# Designing a nanobody against an 8-oxo-dGTP diphosphatase

The target is an 8-oxo-dGTP diphosphatase from Chloroflexota.

Target sequence: MKYIVNVEGAIVRGDQYLMIIRGQGEAHAGGALSFVGGKVETIENATDVLEETLRREIMEEVGIHVSEMSYVQSSHFIAGDDRVVDIVFLCRCEAGEPRIADLQEVESILWLTAAEVQEHSLCPSWTLAAMQRVEAPRHRLKW

Starting nanobody, numbered sequentially along the chain: QVQLQESGGGLVQAGGSLRLSCAASGNTDIIQVMGWYRQAPGKEREFVAAITSDGITKYADSVKGRFTISRDNAKNTVYLQMNSLKPEDTAVYYCASGGGRYWGQGTQVTVSS

Folding the sequences together gives this model.
């Protein structure tokens, strides 16, 4: 039995988070408001694989760099035949303006406050739950 | 809501050219990516090309160098210029918003040998 490990970045700049609307063709999150992220792929002898995967996915999806990553939560769910562990990091936006870099997986990019995310009509329950968990760490880290 | 209307399909000889158009109407401010997909008989739908509102493009390897996607934001219209057409380009071509939230009805392109 294999697990899919997924990582997500709550990328913050000021009081706003970089959010995306996922393409409809995504297996279990199509059309949803979500954080940037992706699954860990097989890389032999890799270290810091969660952080490096997230850094890569952020660049591939929205074309920016993040400086700091702070663990927020992990969760487990079933998606079809797959067992998934999802890991959320709080990330500080470093340099660059985000752009859609994966034109098939990313429908749109939005900078939203936590309140705007929680009120957004496309915000699914798991994004809402994660957003509620990232706010306290953001304030404690004083980014 | 967004509506997508394709035009420009037809029959063309191999080596020829066609230009497809897709006009978007409705609440178009929410569309950051538009593109083209195609489906040949007996095959799954495949990505062809996409363009962002600020002009960043992506192409499937099979059409790179022959097809050009462009966008006129003032008209909310996306174009696909198809040059050096081959029989294997024969398909129904669909205009779609980024990620496939909205789809057109499709336009037939047939390339004869």
């Amino acid at each position: 039995m294999k697990y899919i490990v997924n990582v997500e970045g709550a990328i913050v700049r000021g009081d706003q988070y970089l959010m995306i609307i996922r393409g409809q063709g995504e297996a279990h999150a199509g059309g949803a408001l979500s954080f940037v992220g992706g699954k860990v792929e097989t890389i032999e002898n890799a270290t810091d694989v969660l952080e490096e995967t997230l850094r890569r996915e952020i660049m591939e999806e929205v074309g920016i760099h993040v400086s700091e990553m702070s663990y927020v939560q992990s969760s487990h769910f079933i998606a079809g035949d797959d067992r998934v562990v999802d890991i959320v990091f709080l990330c500080r936006c470093e340099a660059g303006e985000p752009r859609i870099a994966d034109l098939q997986e990313v429908e749109s990019i939005l900078w939203l406050t936590a309140a705007e995310v929680q009120e957004h009509s496309l915000c699914p329950s798991w994004t809402l739950a994660a957003m509620q968990r990232v706010e306290a760490p953001r304030h404690r880290l004083k980014w | 809501q967004v509506q997508l209307q394709e035009s420009g399909g037809g029959l063309v000889q191999a080596g020829g050219s066609l230009r497809l158009s897709c006009a978007a109407s409705g609440n178009t401010d929410i569309i950051q990516v538009m593109g083209w997909y195609r489906q040949a008989p007996g095959k799954e739908r495949e990505f062809v090309a996409a363009i962002t509102s600020d002009g960043i493009t992506k192409y499937a390897d099979s059409v790179k160098g022959r097809f050009t996607i462009s966008r006129d934001n003032a008209k909310n219209t996306v174009y696909l210029q198809m040059n050096s057409l081959k029989p294997e380009d024969t398909a129904v071509y669909y205009c779609a918003s980024g990620g496939g939230r909205y789809w057109g009805q499709g336009t037939q392109v047939t390339v004869s040998s």

All structures and binding effects here come from computation, not measurement.

## Candidate 1

Q: Does Q32M with I56Q favour or disfavour binding?

A: It strongly disfavours predicted binding. In the starting design, CDR1's Gln32 rests against target Ile100 and Ser108 and hydrogen-bonds to the backbone of Ile109, while CDR2's Ile56 leans on target Arg99. The variant cannot be placed reliably. Methionine lacks glutamine's amide, a plausible cost, but either replacement could be responsible.

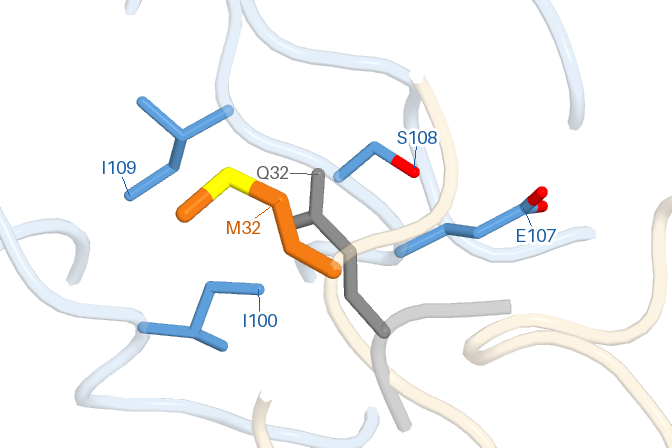
Q32M near target Ile100, Glu107, Ser108 and Ile109, with the old side chain gray, the new one orange and target residues blue. Throughout, dashed lines are the polar contacts of just the one model drawn; some don't hold up in repeat predictions, and the text doesn't count them.

## Candidate 2

Q: With V33H and A50V, does the binder become less sticky toward the target?

A: Yes, it is predicted to be less sticky. Val33 in CDR1 touches target Ile100 and Leu103, and Ala50 in CDR2 also meets Leu103. Both replacements add bulk at this hydrophobic patch, and histidine adds polarity. Crowding is possible, though the new pose is too uncertain to show it.

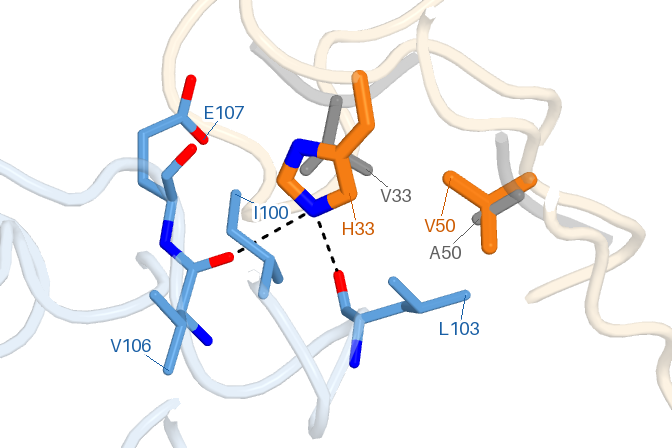
V33H and A50V beside target Ile100, Leu103, Val106 and Glu107.

## Candidate 3

Q: In a word or two, what is the binding consequence of T57Y with G98N?

A: Steep decline, by prediction. Thr57 in CDR2 only grazes target Leu103, as Gly98 in CDR3 does target Glu107, and no dependable pose emerges for the variant. Such light contacts do not explain so large a loss.

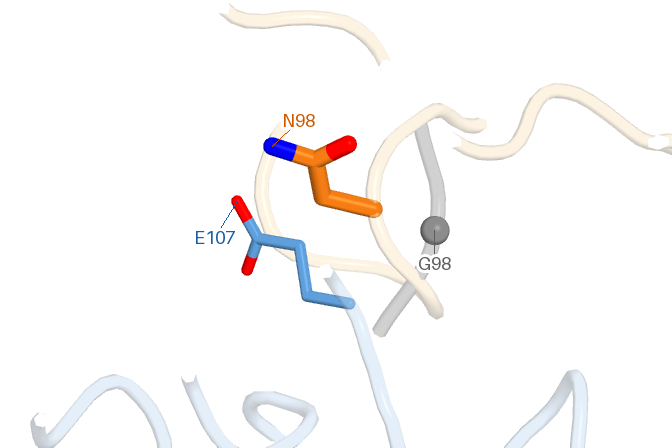
G98N overlaid on the working design's pose, near target Glu107.

## Candidate 4

Q: Real talk, is the trio T52I, K58D and R101K bad news for binding?

A: Yes, predicted binding suffers badly. In CDR2, Thr52 contacts target Leu103 and Lys58 hydrogen-bonds to target Gln104. In CDR3, Arg101 forms a salt bridge with target Glu107 and a hydrogen bond to the backbone of target Gly31.

Aspartate reverses the charge at position 58 and shortens its reach, while lysine keeps the charge at 101 but offers fewer hydrogen-bonding options. With three replacements and no trustworthy pose, the cause stays open.

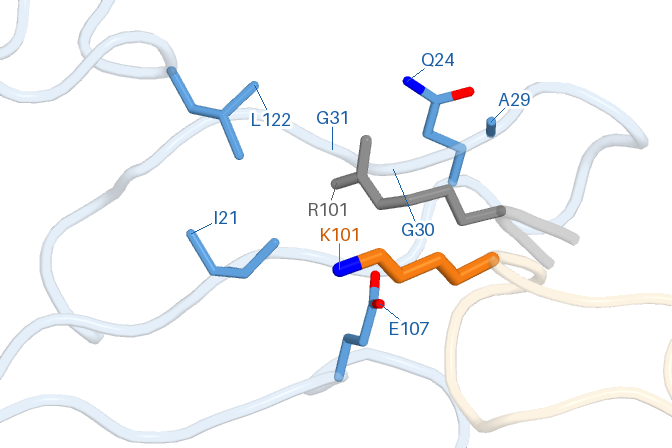
R101K among target residues including Gln24, Gly31, Glu107 and Leu122.

## Candidate 5

Q: Is binding gained or reduced with Q32N, T52N and I56R?

A: Greatly reduced in the prediction, with no settled binding position. Asn32 keeps the amide but is one carbon shorter, so it may fall short of the target's Ile109 backbone. Asn52 brings a more polar group to target Leu103, and Arg56 puts a positive charge where isoleucine touched target Arg99. Any of these could hurt.

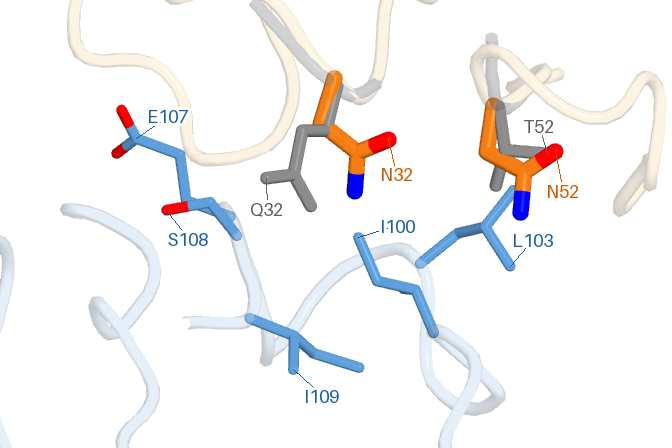
Q32N and T52N overlaid on the working design's pose, near target Ile100, Leu103, Ser108 and Ile109.

## Candidate 6

Q: Does I56M with R101N favour or disfavour binding?

A: It favours predicted binding. Where Ile56 touched target Arg99, the flexible Met56 lies against target Leu103, a natural hydrophobic partner. Asn101 gives up arginine's salt bridge but keeps a hydrogen bond to the target's Gly31 backbone, and adds others to the Arg22 backbone, Gln24 and Glu107. The binder's Ser97 and the backbone of its Gly99 also gain hydrogen bonds to target Glu107.

Neither replacement can take sole credit. Both carry forward into the new working design.

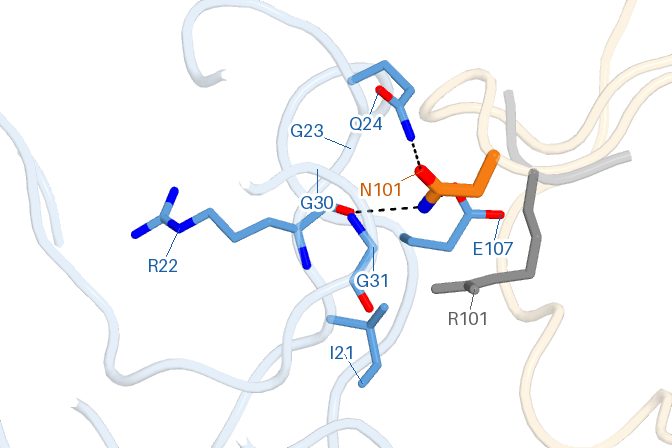
R101N among target residues including Arg22, Gln24, Gly31 and Glu107.

## Candidate 7

Q: With G99V, does the binder become less sticky?

A: Yes, far less sticky, according to the prediction. The backbone of CDR3's Gly99 hydrogen-bonds to the backbone of target Gln24 and to target Glu107. With valine, the complex is no longer convincingly modelled. Glycine probably permits a close approach or a loop shape that a branched side chain obstructs.

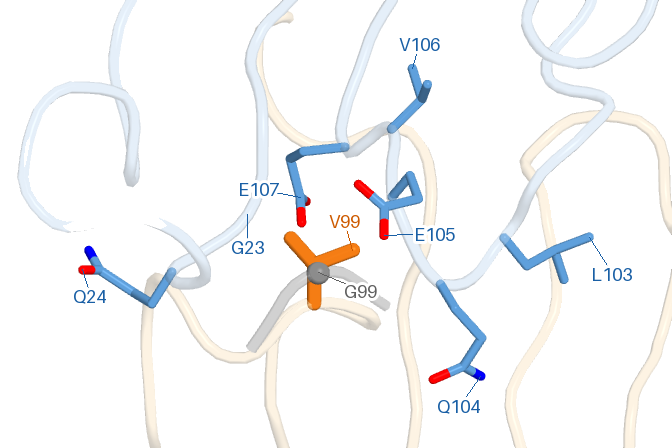
G99V near target residues including Gly23, Gln24, Val106 and Glu107.

## Candidate 8

Q: What is the binding consequence of A50P, T52L and N101R?

A: Improvement, by prediction. Pro50 keeps alanine's contact with target Leu103. Leu52 touches target Ile100 and Leu103, as threonine does in the working design, but its larger nonpolar surface may suit them better. The restored Arg101 trades asparagine's hydrogen bonds for packing against target Gly31 and Leu122.

CDR1 also engages further. Ile31 meets target Glu107, Val33 pairs backbone to backbone with that residue, and the Gln32 backbone bonds to target Ser108. The binder's Gly99 loses its backbone pairing with target Gln24. All three replacements join the working design, their separate contributions unknown.

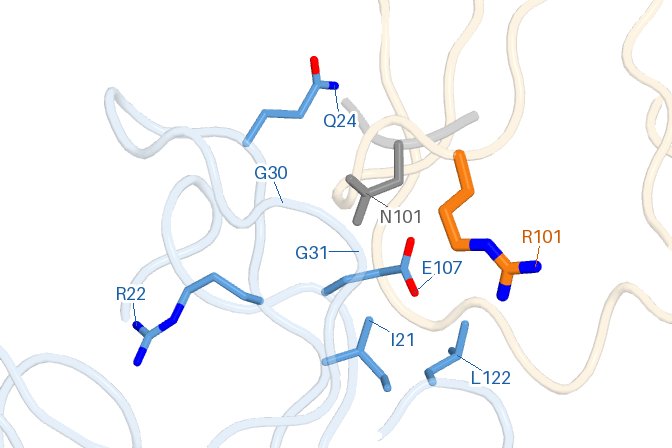
N101R among target residues including Gln24, Gly31, Glu107 and Leu122.

## Candidate 9

Q: Real talk, is M56H bad news for binding?

A: Yes, predicted binding drops sharply, and the pose becomes unreliable. Met56 lies against target Leu103. Histidine's rigid, polar ring probably fits that oily surface less well than a flexible methionine does.

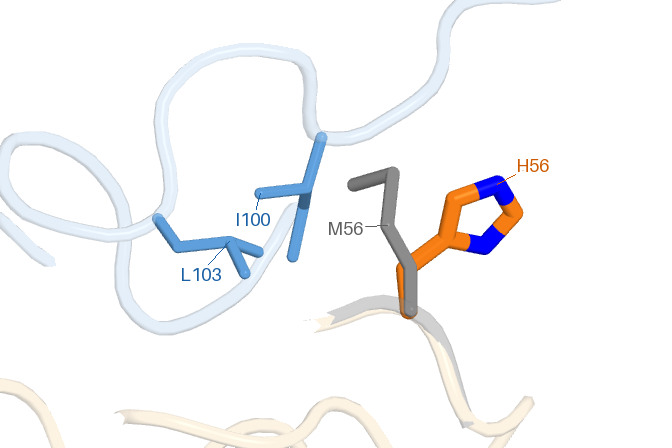
M56H overlaid on the working design's pose, beside target Ile100 and Leu103.

## Candidate 10

Q: Is binding gained or reduced with Q32L, S97P and G99A?

A: Heavily reduced in the prediction, leaving no clear docking position. Leucine cannot make Gln32's side-chain hydrogen bond to the target's Ile109 backbone. In CDR3, the Ser97 backbone bonds to target Gln24, and the Gly99 backbone to target Gly31 and Glu107. Proline removes a backbone NH and alanine adds a methyl group, so either might disturb this loop.

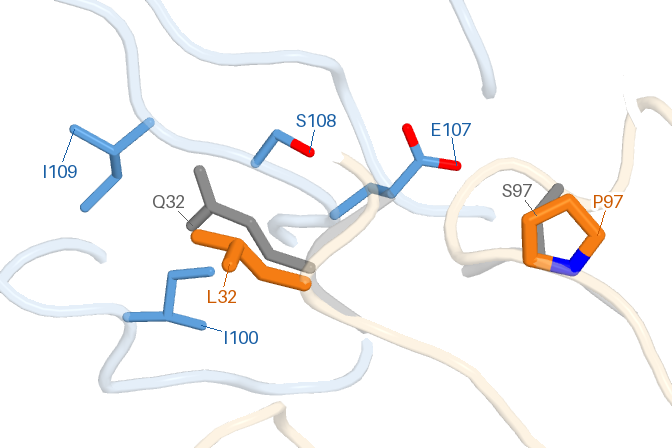
Q32L and S97P overlaid on the working design's pose, with target Ile100, Glu107, Ser108 and Ile109.

## Candidate 11

Q: Does Q32Y favour or disfavour binding?

A: It strongly disfavours predicted binding, and the variant finds no credible pose. Gln32 fits against target Ile100 and Ser108 while bonding to Ser108 and the Ile109 backbone. Tyrosine can hydrogen-bond too, but with a very different shape. Alongside the methionine, asparagine and leucine variants, this lone replacement suggests the site needs both glutamine's length and its amide.

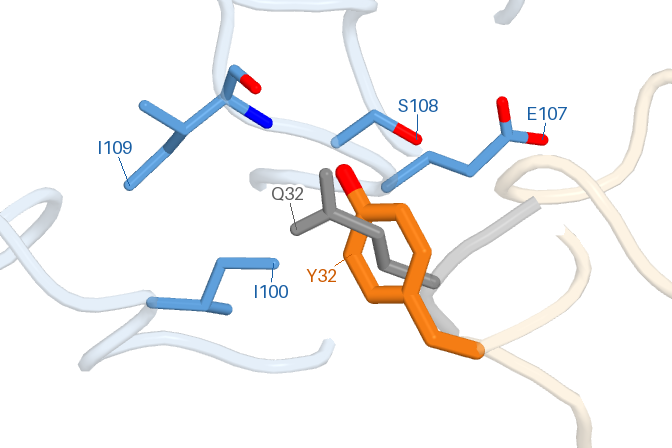
Q32Y overlaid on the working design's pose, near target Ile100, Glu107, Ser108 and Ile109.

## Candidate 12

Q: With I30M and G98N, does the binder become less sticky?

A: Yes, it is expected to be much less sticky. Both original residues bind through their backbones, CDR1's Ile30 to target Ser108 and CDR3's Gly98 to target Gln24. New side chains could in principle preserve those bonds, yet the variant's placement is uncertain. G98N appears in two losing candidates now, though never alone.

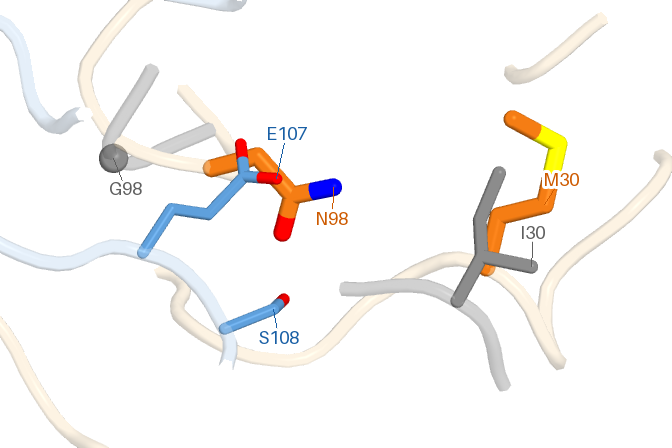
G98N and I30M overlaid on the working design's pose, near target Glu107 and Ser108.

## Candidate 13

Q: In a word or two, what is the binding consequence of L52V?

A: Major decline, by prediction. Leu52 spans target Ile100 and Leu103, and with valine no firm pose remains. Valine is hydrophobic too, but shorter and branched closer to the backbone. The similarly sized threonine reached both residues in an earlier design, so the need for leucine may depend on its present neighbours.

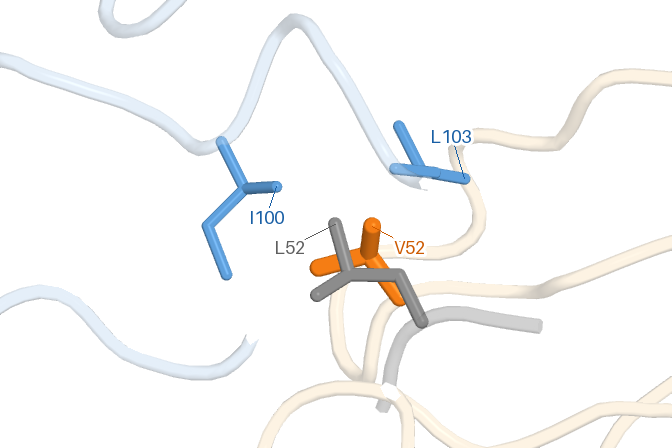
L52V beside target Ile100 and Leu103.

## Candidate 14

Q: Real talk, is L52I with S97F bad news for binding?

A: Yes, predicted binding falls a long way, and the modelled arrangement is doubtful. Isoleucine matches Leu52 in size but branches like valine, which may spoil the fit against target Ile100 and Leu103. Phenylalanine could also crowd the spot where the Ser97 backbone bonds to target Gln24.

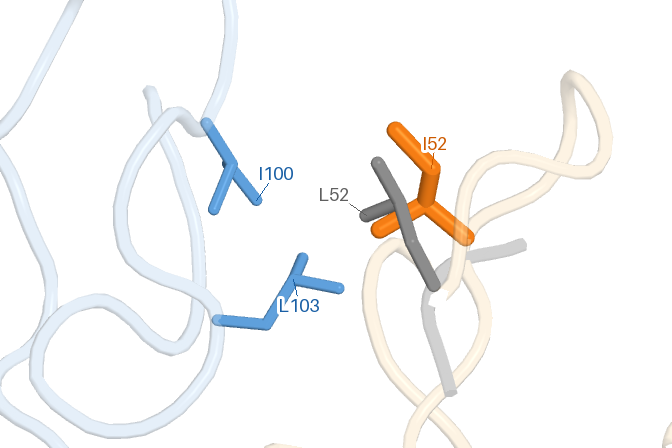
L52I next to target Ile100 and Leu103.

## Candidate 15

Q: Is binding gained or reduced with I30G?

A: Gained, in the prediction. Gly30 in CDR1 keeps the backbone hydrogen bond that isoleucine made to target Ser108, and nearby Gln32 adds a backbone pairing with target Glu107. Glycine's flexibility may let the loop settle more closely along the target's strand. I30G joins the working design.

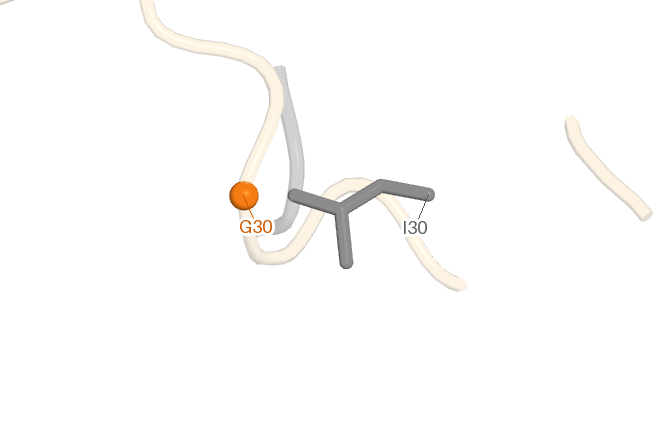
I30G, with no target residue close enough to be drawn.

## Candidate 16

Q: Does the combination of A96G, G98Y and G99L favour or disfavour binding?

A: It strongly disfavours predicted binding. In CDR3, Ala96 only brushes target Gln24, but Gly98 pairs with that residue's backbone, and Gly99 bonds to target Gly31 and Glu107. The variant cannot be positioned with confidence. Two bulky side chains probably disrupt this close backbone approach, though A96G may contribute.

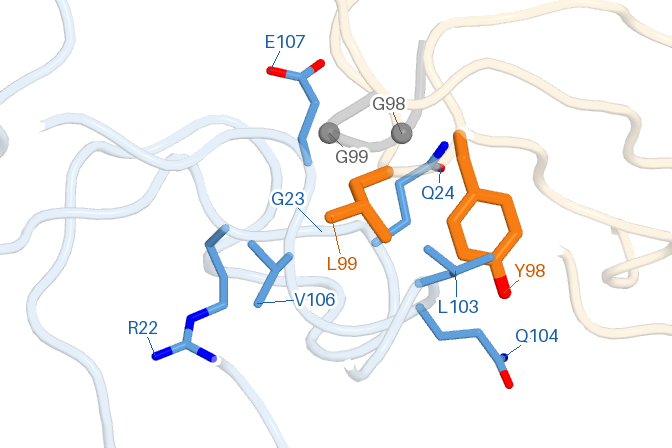
G99L and G98Y overlaid on the working design's pose, near target residues including Gln24, Val106 and Glu107.

## Candidate 17

Q: With P50A and G98P, does the binder become less sticky?

A: Yes, much less sticky by prediction, although it still has a defined pose. CDR2's Ala50 touches target Leu103 as proline did. CDR3's Pro98 keeps the backbone pairing with target Gln24 and adds contact with Glu107. The binder's Val33 and Lys58 gain contact with target Leu103, and Lys58 forms a salt bridge with target Asp102.

However, the binder's Gly30 and Gln32 lose their backbone hydrogen bonds to target Ser108, and Gln32 loses its pairing with Glu107. Those CDR1 bonds appear to matter more than the new contacts.

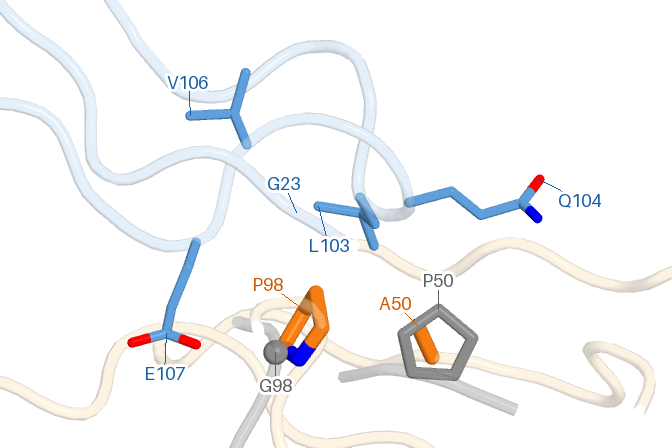
G98P and P50A with target Gly23, Leu103, Gln104, Val106 and Glu107.

## The final design

Candidate 15 is the best overall, with a confidently modelled interface and far better predicted binding than the start. It carries I30G, A50P, T52L and I56M, with position 101 back at arginine.

Final sequence: QVQLQESGGGLVQAGGSLRLSCAASGNTDGIQVMGWYRQAPGKEREFVAPILSDGMTKYADSVKGRFTISRDNAKNTVYLQMNSLKPEDTAVYYCASGGGRYWGQGTQVTVSS

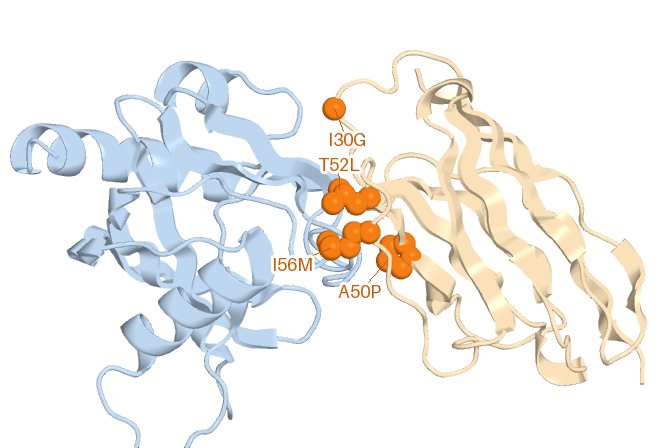
The whole final complex, with the target pale blue, the binder pale orange and side chains that differ from the start as orange spheres.

## What this target wants

The predictions favour a CDR1 that lies along the target's Glu107–Ile109 strand, held by backbone hydrogen bonds from Gly30, Gln32 and Val33. They favour glycine at 30 and glutamine at 32, whose amide can reach the target's Ile109 backbone.

The target's Ile100 and Leu103 suit well-shaped nonpolar side chains, supplied by Val33, Pro50, Leu52 and Met56. Valine at 52 and histidine at 56 each score as large predicted losses alone. Beside this patch, the binder's Phe47 and Lys58 hold target Gln104.

In CDR3, the predictions favour small residues at Ser97, Gly98 and Gly99, whose backbones bond to target Gln24, Gly31 and Glu107. The framework's Tyr37 and Trp103 also meet target Gln24. The binder's Arg101 lies against target Gly31 and Leu122 and finally forms a salt bridge with Glu107, though asparagine there also features in an improved design.

The predictions argue against replacing Gln32, adding bulk to the CDR3 glycines, or trading CDR1's backbone bonds for contacts elsewhere.